# A nanobody against a Bacillaceae DUF2624 protein

The target is a DUF2624 domain-containing protein from Bacillaceae, possibly a single domain of it.

Target sequence: MKLFETIINMKLNRITTGELLSFSAQQGVTLSNSEAEQIVRLLKGKSINIFDESQRKELLVQIEQIVGSNRAKQIEQLFYSLTGN

Starting nanobody (VHH): EVQVVESGGGLVQPGGSLRLSCAASGFTSGDVIVRIGWYRQAPGNQHERVAIISYGGKTDYPDSVKGRFTISRDNAKNTGYLQMNSLKSEDTAVYYCATNAIRESALYETYWGQGTQVTVSS

The predicted pose of the binder on its target:
Amino acid sequence: MKLFETIINMKLNRITTGELLSFSAQQGVTLSNSEAEQIVRLLKGKSINIFDESQRKELLVQIEQIVGSNRAKQIEQLFYSLTGN
Amino acid sequence: EVQVVESGGGLVQPGGSLRLSCAASGFTSGDVIVRIGWYRQAPGNQHERVAIISYGGKTDYPDSVKGRFTISRDNAKNTGYLQMNSLKSEDTAVYYCATNAIRESALYETYWGQGTQVTVSS
């Protein structure tokens, strides 16, 4: 397991609503406080491996239910842009 | 303390080449630079993004430099590079490096260098 992936997964596991709101705004993806809280509940304490394709796709389906298809696709593209996958 | 330092700028004739380096220091083993970017600013203009590269090597360029500029990175050295070929007078600017990092002590932070001058003149 690569150190890069371990660091990212650990940060997602500890993520707060404030961190998500700040990060998403920097990346041009606007989230309401309620949307960010719901997404954090999917991540915090769940030990998600975002680099596992099955876990990532399942998470994106859940995120789509919160934010809709357009923003879910933006979030998916952001993952690939930052990680080079 | 994190520091980002650019080097490699200078005076070059049109059609020439330069290679810029962006050295980042002060990160610990629990930190990762997820993105390195090069930006430029000519007098009277705002910053223009000229290249970004992700940790995994995915790159993006605006049309103004695509095909002439190549960004790369050495993750072991926390260093980024910008190879600039076929330089034009329009490329004259101060070039800045920015690093986006996820840190053990703080989520996502951006660190800027102080810039290096590139002048393309006959």
């Amino acid at each position: 397991m690569k150190l890069f992936e371990t660091i990212i997964n650990m940060k997602l596991n500890r993520i707060t609503t404030g961190e998500l709101l700040s990060f998403s705004a920097q990346q041009g993806v606007t989230l309401s406080n309620s949307e960010a809280e719901q997404i954090v509940r999917l991540l915090k304490g769940k030990s998600i491996n975002i680099f596992d394709e099955s876990q990532r796709k399942e998470l994106l389906v859940q995120i789509e239910q919160i934010v809709g298809s357009n923003r879910a696709k933006q979030i998916e593209q952001l993952f690939y842009s930052l990680t080079g996958n | 303390e994190v520091q980002v330092v650019e080097s490699g700028g200078g005076l070059v004739q049109p059609g020439g080449s330069l290679r810029l380096s962006c050295a980042a220091s002060g990160f610990t083993s629990g930190d990762v630079i997820v993105r390195i970017g090069w930006y430029r600013q000519a007098p009277g203009n705002q910053h223009e993004r000229v290249a970004i590269i992700s940790y995994g090597g995915k790159t993006d360029y605006p049309d103004s430099v695509k095909g002439r500029f190549t960004i790369s990175r050495d993750n072991a050295k926390n260093t980024g590079y910008l190879q600039m070929n076929s330089l034009k007078s329009e490329d004259t600017a101060v070039y800045y490096c920015a690093t986006n990092a996820i840190r053990e002590s703080a989520l996502y932070e951006t660190y800027w260098g102080q810039g290096t001058q590139v002048t393309v003149s006959s």

The site is mostly helical, with nonpolar target residues such as Phe4, Ile8, Phe23 and Leu82 alongside Lys11 and a C-terminal loop. Numbering is sequential along each chain and follows no antibody scheme. All structures and effects on binding are computed estimates, not measurements. The starting design, which has no reliably modelled position on the target, serves as the first lead.

## CDR2 and CDR3

The first candidate combines Tyr55→Arg in CDR2 with Tyr108→Met in CDR3; neither tyrosine has assignable contacts. Predicted binding worsens, and the starting design stays. Placement remains uncertain, so contacts cannot explain the result.

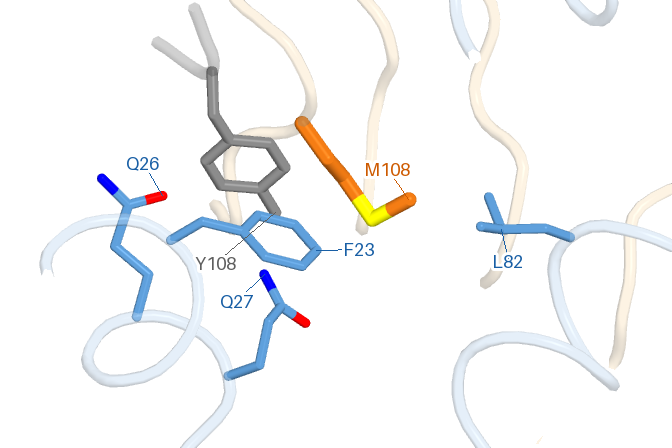
Tyr108→Met is shown with the old side chain in gray, the new one in orange, and target Phe23, Gln26, Gln27 and Leu82 in blue. In every panel, a dashed line is a polar contact in that particular model; only those that persist from model to model count as bonds in the text.

Gly56→Tyr changes another CDR2 residue without assignable contacts. The variant is predicted to bind far more tightly and becomes the current lead. The complex is now well defined: Tyr56 lies against target Lys2, Phe4 and Gly84, hydrogen-bonds to Glu5, and pairs its backbone with that of Thr83. A side chain here probably supplies missing contact surface and restrains a loop that glycine leaves flexible.

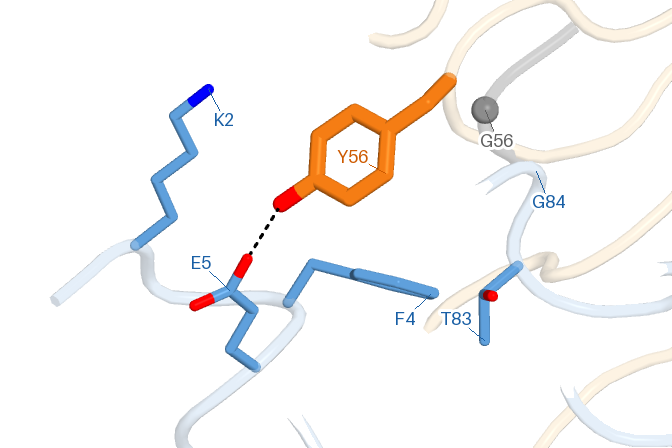
Gly56→Tyr is shown with target Lys2, Phe4, Glu5, Thr83 and Gly84.

The binder is next altered by Tyr56→Trp, at that contact with target Phe4, and Ile102→Asp, where CDR3 meets target Ile8 and Lys11. Its predicted grip is greatly loosened, and both edits are dropped. No dependable complex emerges. Burying a carboxylate beside Ile8 could be costly, though the larger indole may also fit poorly.

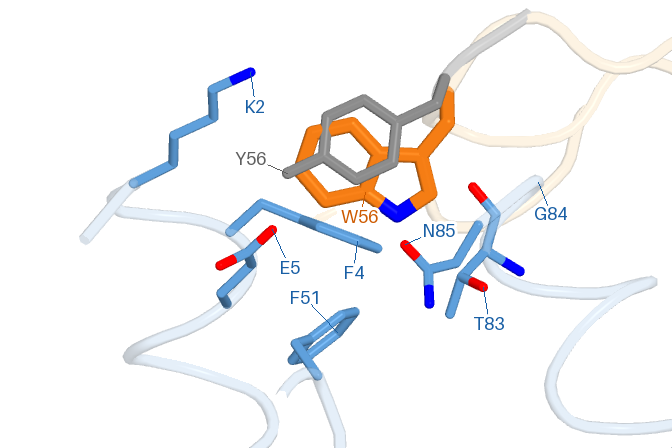
Tyr56→Trp is laid onto the earlier pose, near target Lys2, Phe4, Glu5 and Phe51.

Tyr108→Met, now alone, replaces a ring resting against target Phe23, Gln27 and Leu82. It seems about inconsequential for predicted binding and is not kept. Met108 still reaches Phe23 and Leu82 and makes a backbone hydrogen bond to target Gln26, while binder Arg35, Ser54 and Tyr55 gain contacts at target Leu82 and Thr83. These may offset the loss of the ring.

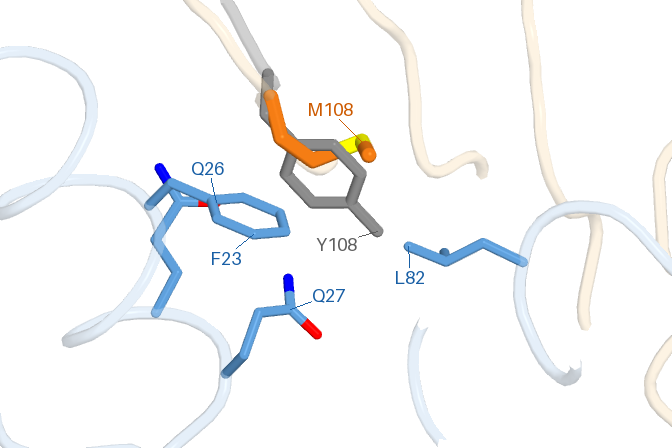
Tyr108→Met is shown with target Phe23, Gln26, Gln27 and Leu82.

Asp31→Glu, Tyr56→Ala and Lys58→Glu change a CDR1 residue grazing target Ile7, the ring beside target Phe4, and a lysine against target Gly84. In this binder, they sharply reduce predicted binding and are discarded. The nanobody loses its defined placement. Removing the ring is a plausible cause, but the charge reversal at 58 may contribute.

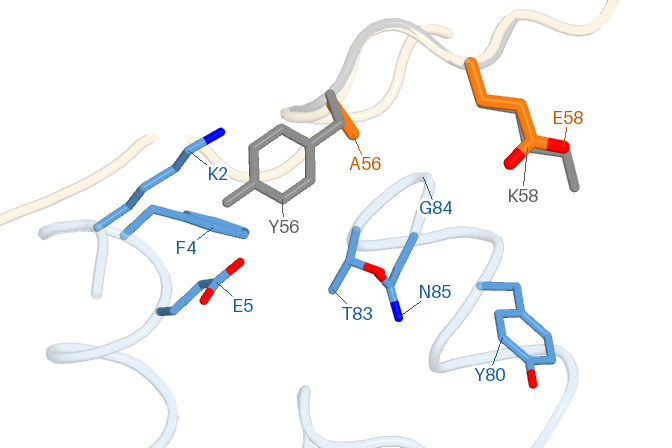
Tyr56→Ala and Lys58→Glu are laid onto the earlier pose, near target Phe4, Glu5, Gly84 and Asn85.

Tyr55→Arg and Tyr108→Met return on the current lead, where Tyr55 touches target Phe4 and Tyr108 touches target Phe23, Gln27 and Leu82. Predicted binding worsens greatly, so the lead stands. The complex cannot be modelled reliably. Since Met108 alone is about neutral, suspicion falls on Arg55, whose charged group probably suits the surface around Phe4 poorly.

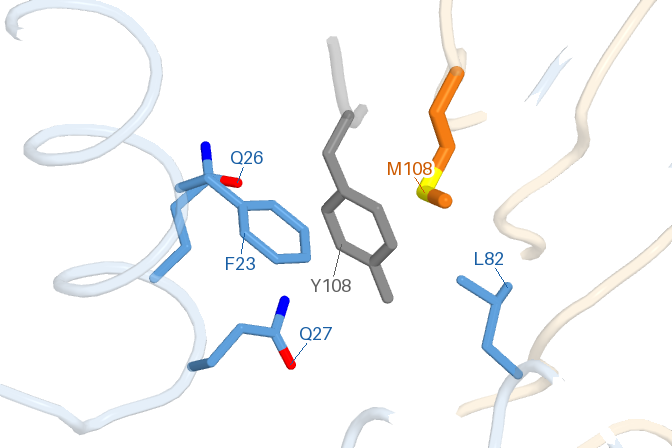
Tyr108→Met appears beside target Phe23, Gln26, Gln27 and Leu82.

Asp31→Glu and Tyr55→Ile alter a faint contact with target Ile7 and a closer one with target Phe4. This variant is predicted to bind more tightly than the current lead and replaces it. Both positions keep their partners. Binder Ser54 moves its hydrogen bond from the backbone of target Gly84 to that of Thr83, Tyr56 reaches target Phe51, and Tyr108 gains a backbone hydrogen bond to target Gln26. Binder Val32 and Leu107 lose target Phe4 and Glu19, respectively. The smaller isoleucine may let CDR2 settle better, although neither edit is tested alone.

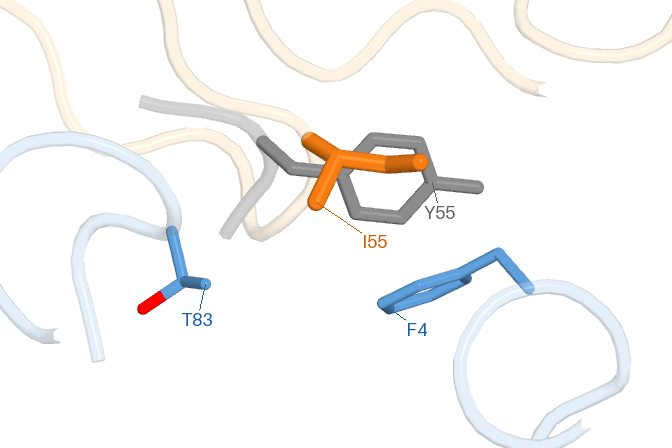
Tyr55→Ile is shown with target Phe4 and Thr83.

The binder is then altered by Val34→Ile, Tyr56→Gln and Ser105→Thr. Val34 only brushes target Ile8 and Leu82, as Ser105 does target Lys11 and Glu19. Tyr56 spans target Phe4, Glu5, Phe51, Thr83 and Asn85, with a hydrogen bond to Glu5. The predicted grip is greatly tightened, and all three edits enter the current lead.

Ile34 now sits against target Leu82, while Thr105 stays peripheral. Gln56 contacts target Phe4 and Gly84 and hydrogen-bonds to the Thr83 backbone. Binder Ser54 returns to target Gly84, and binder Lys58 shifts to target Asn85. Fuller packing at Leu82 and an amide suited to exposed backbone could both contribute.

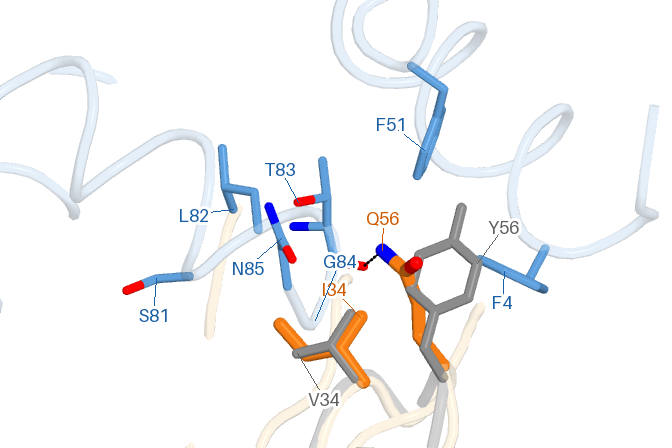
Tyr56→Gln and Val34→Ile are shown with target Phe4, Leu82, Thr83 and Gly84.

## The helical face around target Ile7, Lys11 and Phe23

Ser29→Arg, Val32→Asp and Arg103→Tyr come together. Ser29 skims target Ile7, Val32 rests on it, and Arg103 has a backbone hydrogen bond to target Lys11. The set seems strongly unfavorable to predicted binding and is dropped. No clear binding mode remains, perhaps because Asp32 puts a charge against Ile7, though the other edits cannot be excluded.

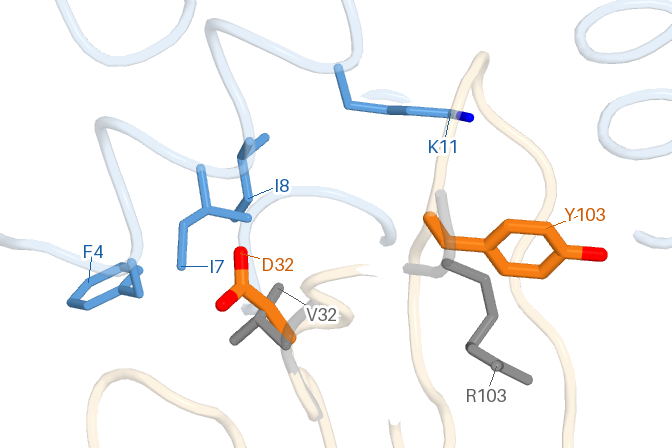
Val32→Asp and Arg103→Tyr are laid onto the earlier pose, near target Phe4, Ile7, Ile8 and Lys11.

Ile55→Leu, Ile102→His and Tyr108→Glu affect separate patches: Ile55 meets target Phe4, Ile102 meets target Ile8, Lys11 and Leu82, and Tyr108 meets target Phe23 and Gln26. In this binder, they greatly reduce predicted binding, and none is kept. Placement becomes uncertain. Polar groups at 102 and 108 probably match these largely nonpolar surfaces badly.

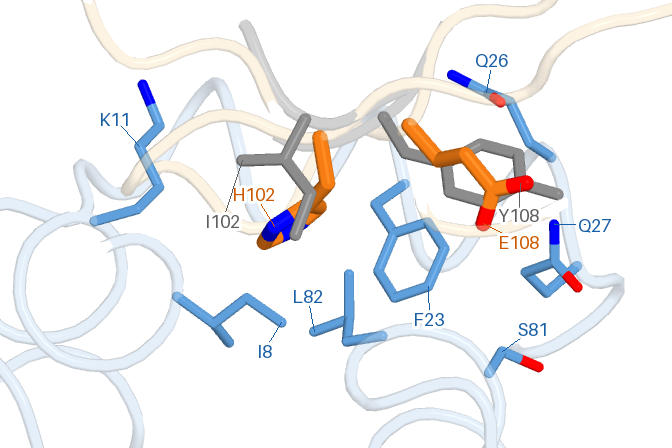
Tyr108→Glu and Ile102→His are laid onto the earlier pose, near target Ile8, Lys11, Phe23 and Leu82.

Next come Ile34→Thr, Glu104→Leu and Leu107→Ile. Ile34 touches target Leu82, Glu104 has a backbone hydrogen bond to target Lys11, and Leu107 lies among target Lys11, Phe23 and Leu82. Predicted binding worsens sharply, leaving the lead unchanged. With no trustworthy complex to inspect, a hydroxyl beside Leu82 and altered branching at 107 are only possible explanations.

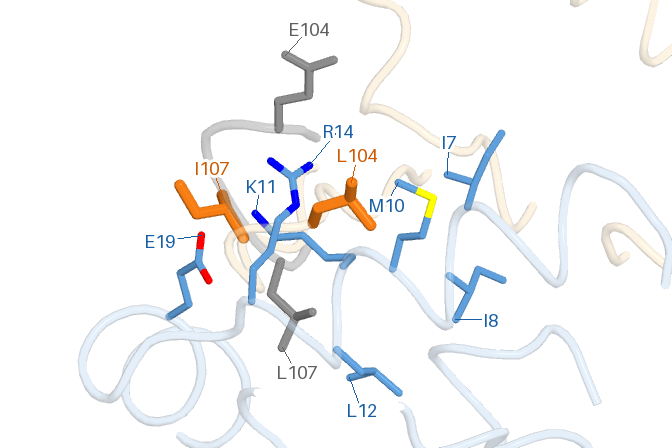
Leu107→Ile and Glu104→Leu are laid onto the earlier pose, near target Lys11, Leu12, Arg14 and Glu19.

Ala106→Leu enlarges a residue at the fringe of target Lys11 and Glu19, while Leu107→Val shortens the one reaching target Lys11, Phe23 and Leu82. The variant is predicted to bind far less tightly than the current lead and is set aside. Its orientation is unresolved. Valine may fall short of these partners, or Leu106 may crowd the loop.

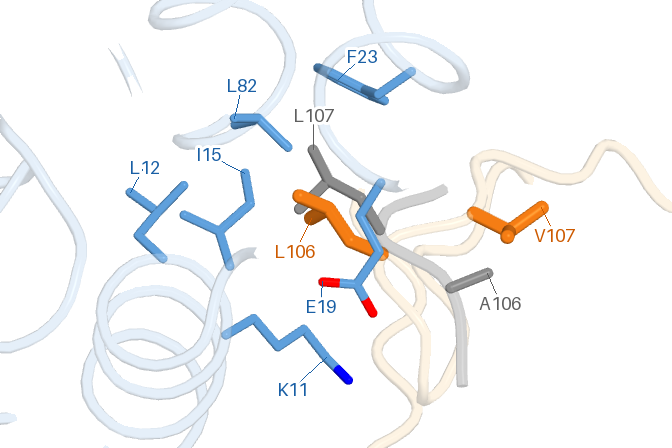
Leu107→Val and Ala106→Leu are shown with target Lys11, Glu19, Phe23 and Leu82.

## The target's aromatic patches and C-terminal end

The binder is altered by Ser29→Leu, Ser54→Asn and Tyr108→Phe. Ser29 grazes target Ile7, Ser54 hydrogen-bonds to the backbone of target Gly84, and Tyr108 contacts target Phe23 and Gln26. The predicted grip is much loosened, so the lead stays. All three replacements retain those contacts, but binder Gln56 loses Gly84 and binder Lys58 loses target Asn85. Asn54 may displace its neighbors, though such modest changes do not fully explain the drop.

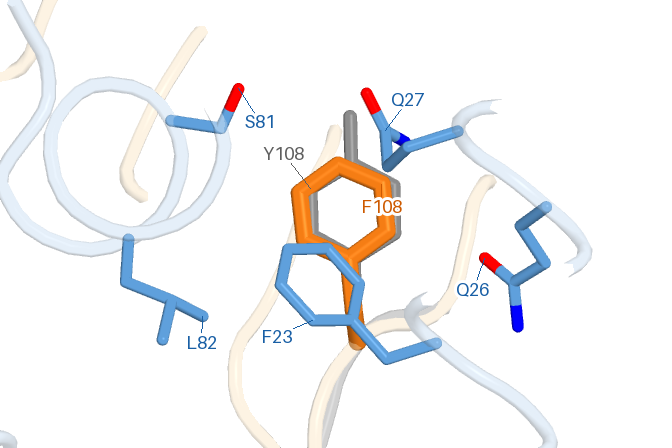
Tyr108→Phe is shown with target Phe23, Gln26, Gln27, Ser81 and Leu82.

Ile55→Tyr and Tyr108→Leu change the residues against target Phe4 and Phe23, respectively. The pair seems highly unfavorable to predicted binding and is not adopted. Both phenylalanines remain in contact, but hydrogen bonds from binder positions 54, 56 and 108 disappear, as does the contact of Gln56 with target Gly84. Binder Arg35 gains a bond to the backbone of target Ser81, apparently too little to compensate.

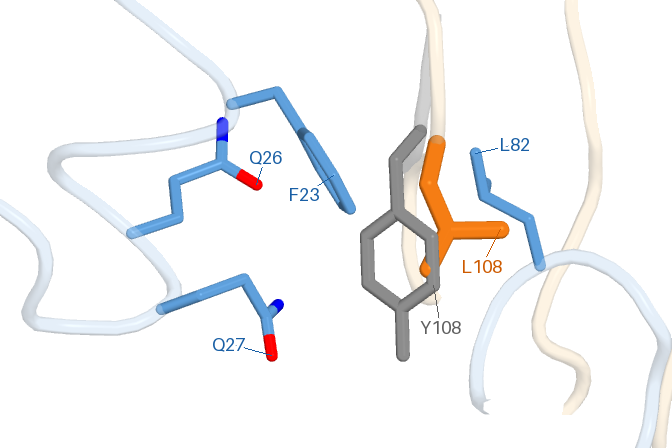
Tyr108→Leu is shown with target Phe23, Gln26, Gln27 and Leu82.

Ile34→Leu, Ile102→Gly and Ala106→Glu change two residues touching target Leu82 and one near target Lys11 and Glu19. In this binder, they severely reduce predicted binding and are discarded. The nanobody has no settled position. Glycine removes a side chain that also reaches target Ile8 and Lys11, a likely cost that cannot be separated from the other edits.

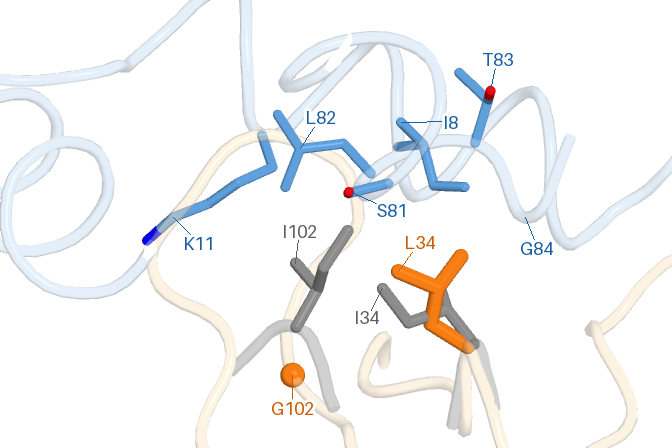
Ile34→Leu and Ile102→Gly are laid onto the earlier pose, near target Ile8, Lys11 and Leu82.

Ile55→Tyr, Gln56→Phe and Tyr108→Leu replace both CDR2 partners of target Phe4 and the ring against target Phe23. Predicted binding worsens greatly, and the lead is retained. Tyr55 and Phe56 touch Phe4, as binder Val32 and Ile34 now do, Phe56 reaches target Met1, and Leu108 keeps the tyrosine's contacts. However, positions 54 and 56 lose their hydrogen bonds to the target backbone, and binder Leu107 leaves target Leu82. The added nonpolar contact seems not to repay these losses.

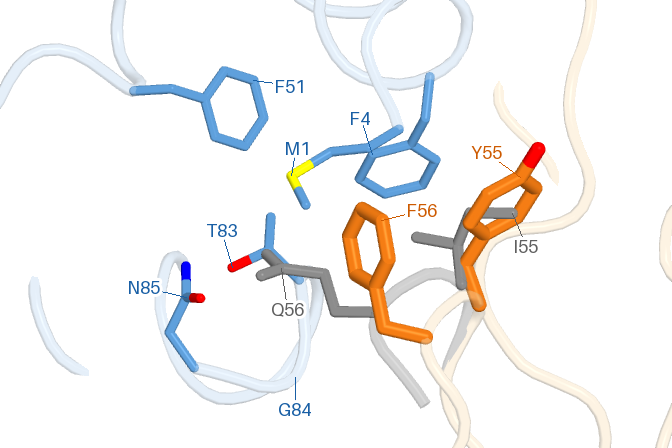
Gln56→Phe and Ile55→Tyr are shown with target Met1, Phe4, Phe51, Thr83 and Gly84.

## The whole interface

The best design carries Asp31→Glu, Val34→Ile, Tyr55→Ile, Gly56→Gln and Ser105→Thr relative to the start. It has a confidently modelled interface and is predicted to bind far better.

Final sequence: EVQVVESGGGLVQPGGSLRLSCAASGFTSGEVIIRIGWYRQAPGNQHERVAIISIQGKTDYPDSVKGRFTISRDNAKNTGYLQMNSLKSEDTAVYYCATNAIRETALYETYWGQGTQVTVSS

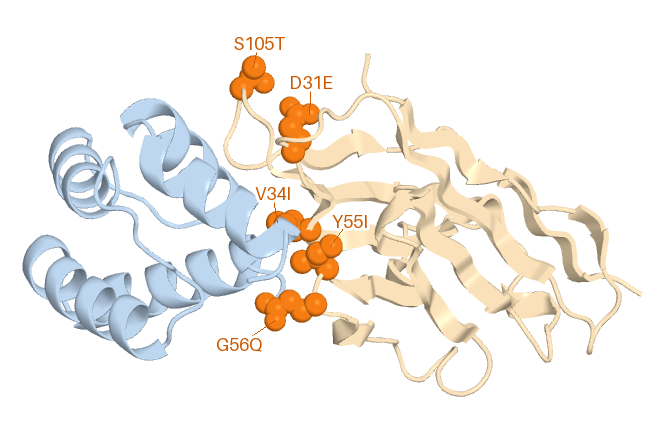
The final complex shows the target in pale blue and the binder in pale orange, with side chains that differ from the start as orange spheres.

The predictions favor aliphatic side chains against the target's helices: binder Val32 on target Ile7, Ile34 on Leu82, Ile102 among Ile8, Lys11 and Leu82, and Leu107 among Lys11, Phe23 and Leu82. Binder positions 103 and 104 add backbone hydrogen bonds to Lys11. Tyrosine at 108 suits target Phe23, with methionine about equal in an earlier lead.

In CDR2, they favor a compact nonpolar Ile55 against target Phe4, flanked by Ser54 and Gln56 bonding to the backbone of target Gly84 and Thr83, with Lys58 beside target Asn85. Position 56 appears to need a substantial side chain that preserves hydrogen bonding, as tyrosine and glutamine do.

They disfavor glycine at 56, charge at the nonpolar contacts, polar or missing side chains at 102, reshaping Leu107, and trading CDR2 hydrogen bonds for aromatic bulk. Most of these cautions rest on combined edits, so the overall pattern is firmer than the verdict on any one substitution.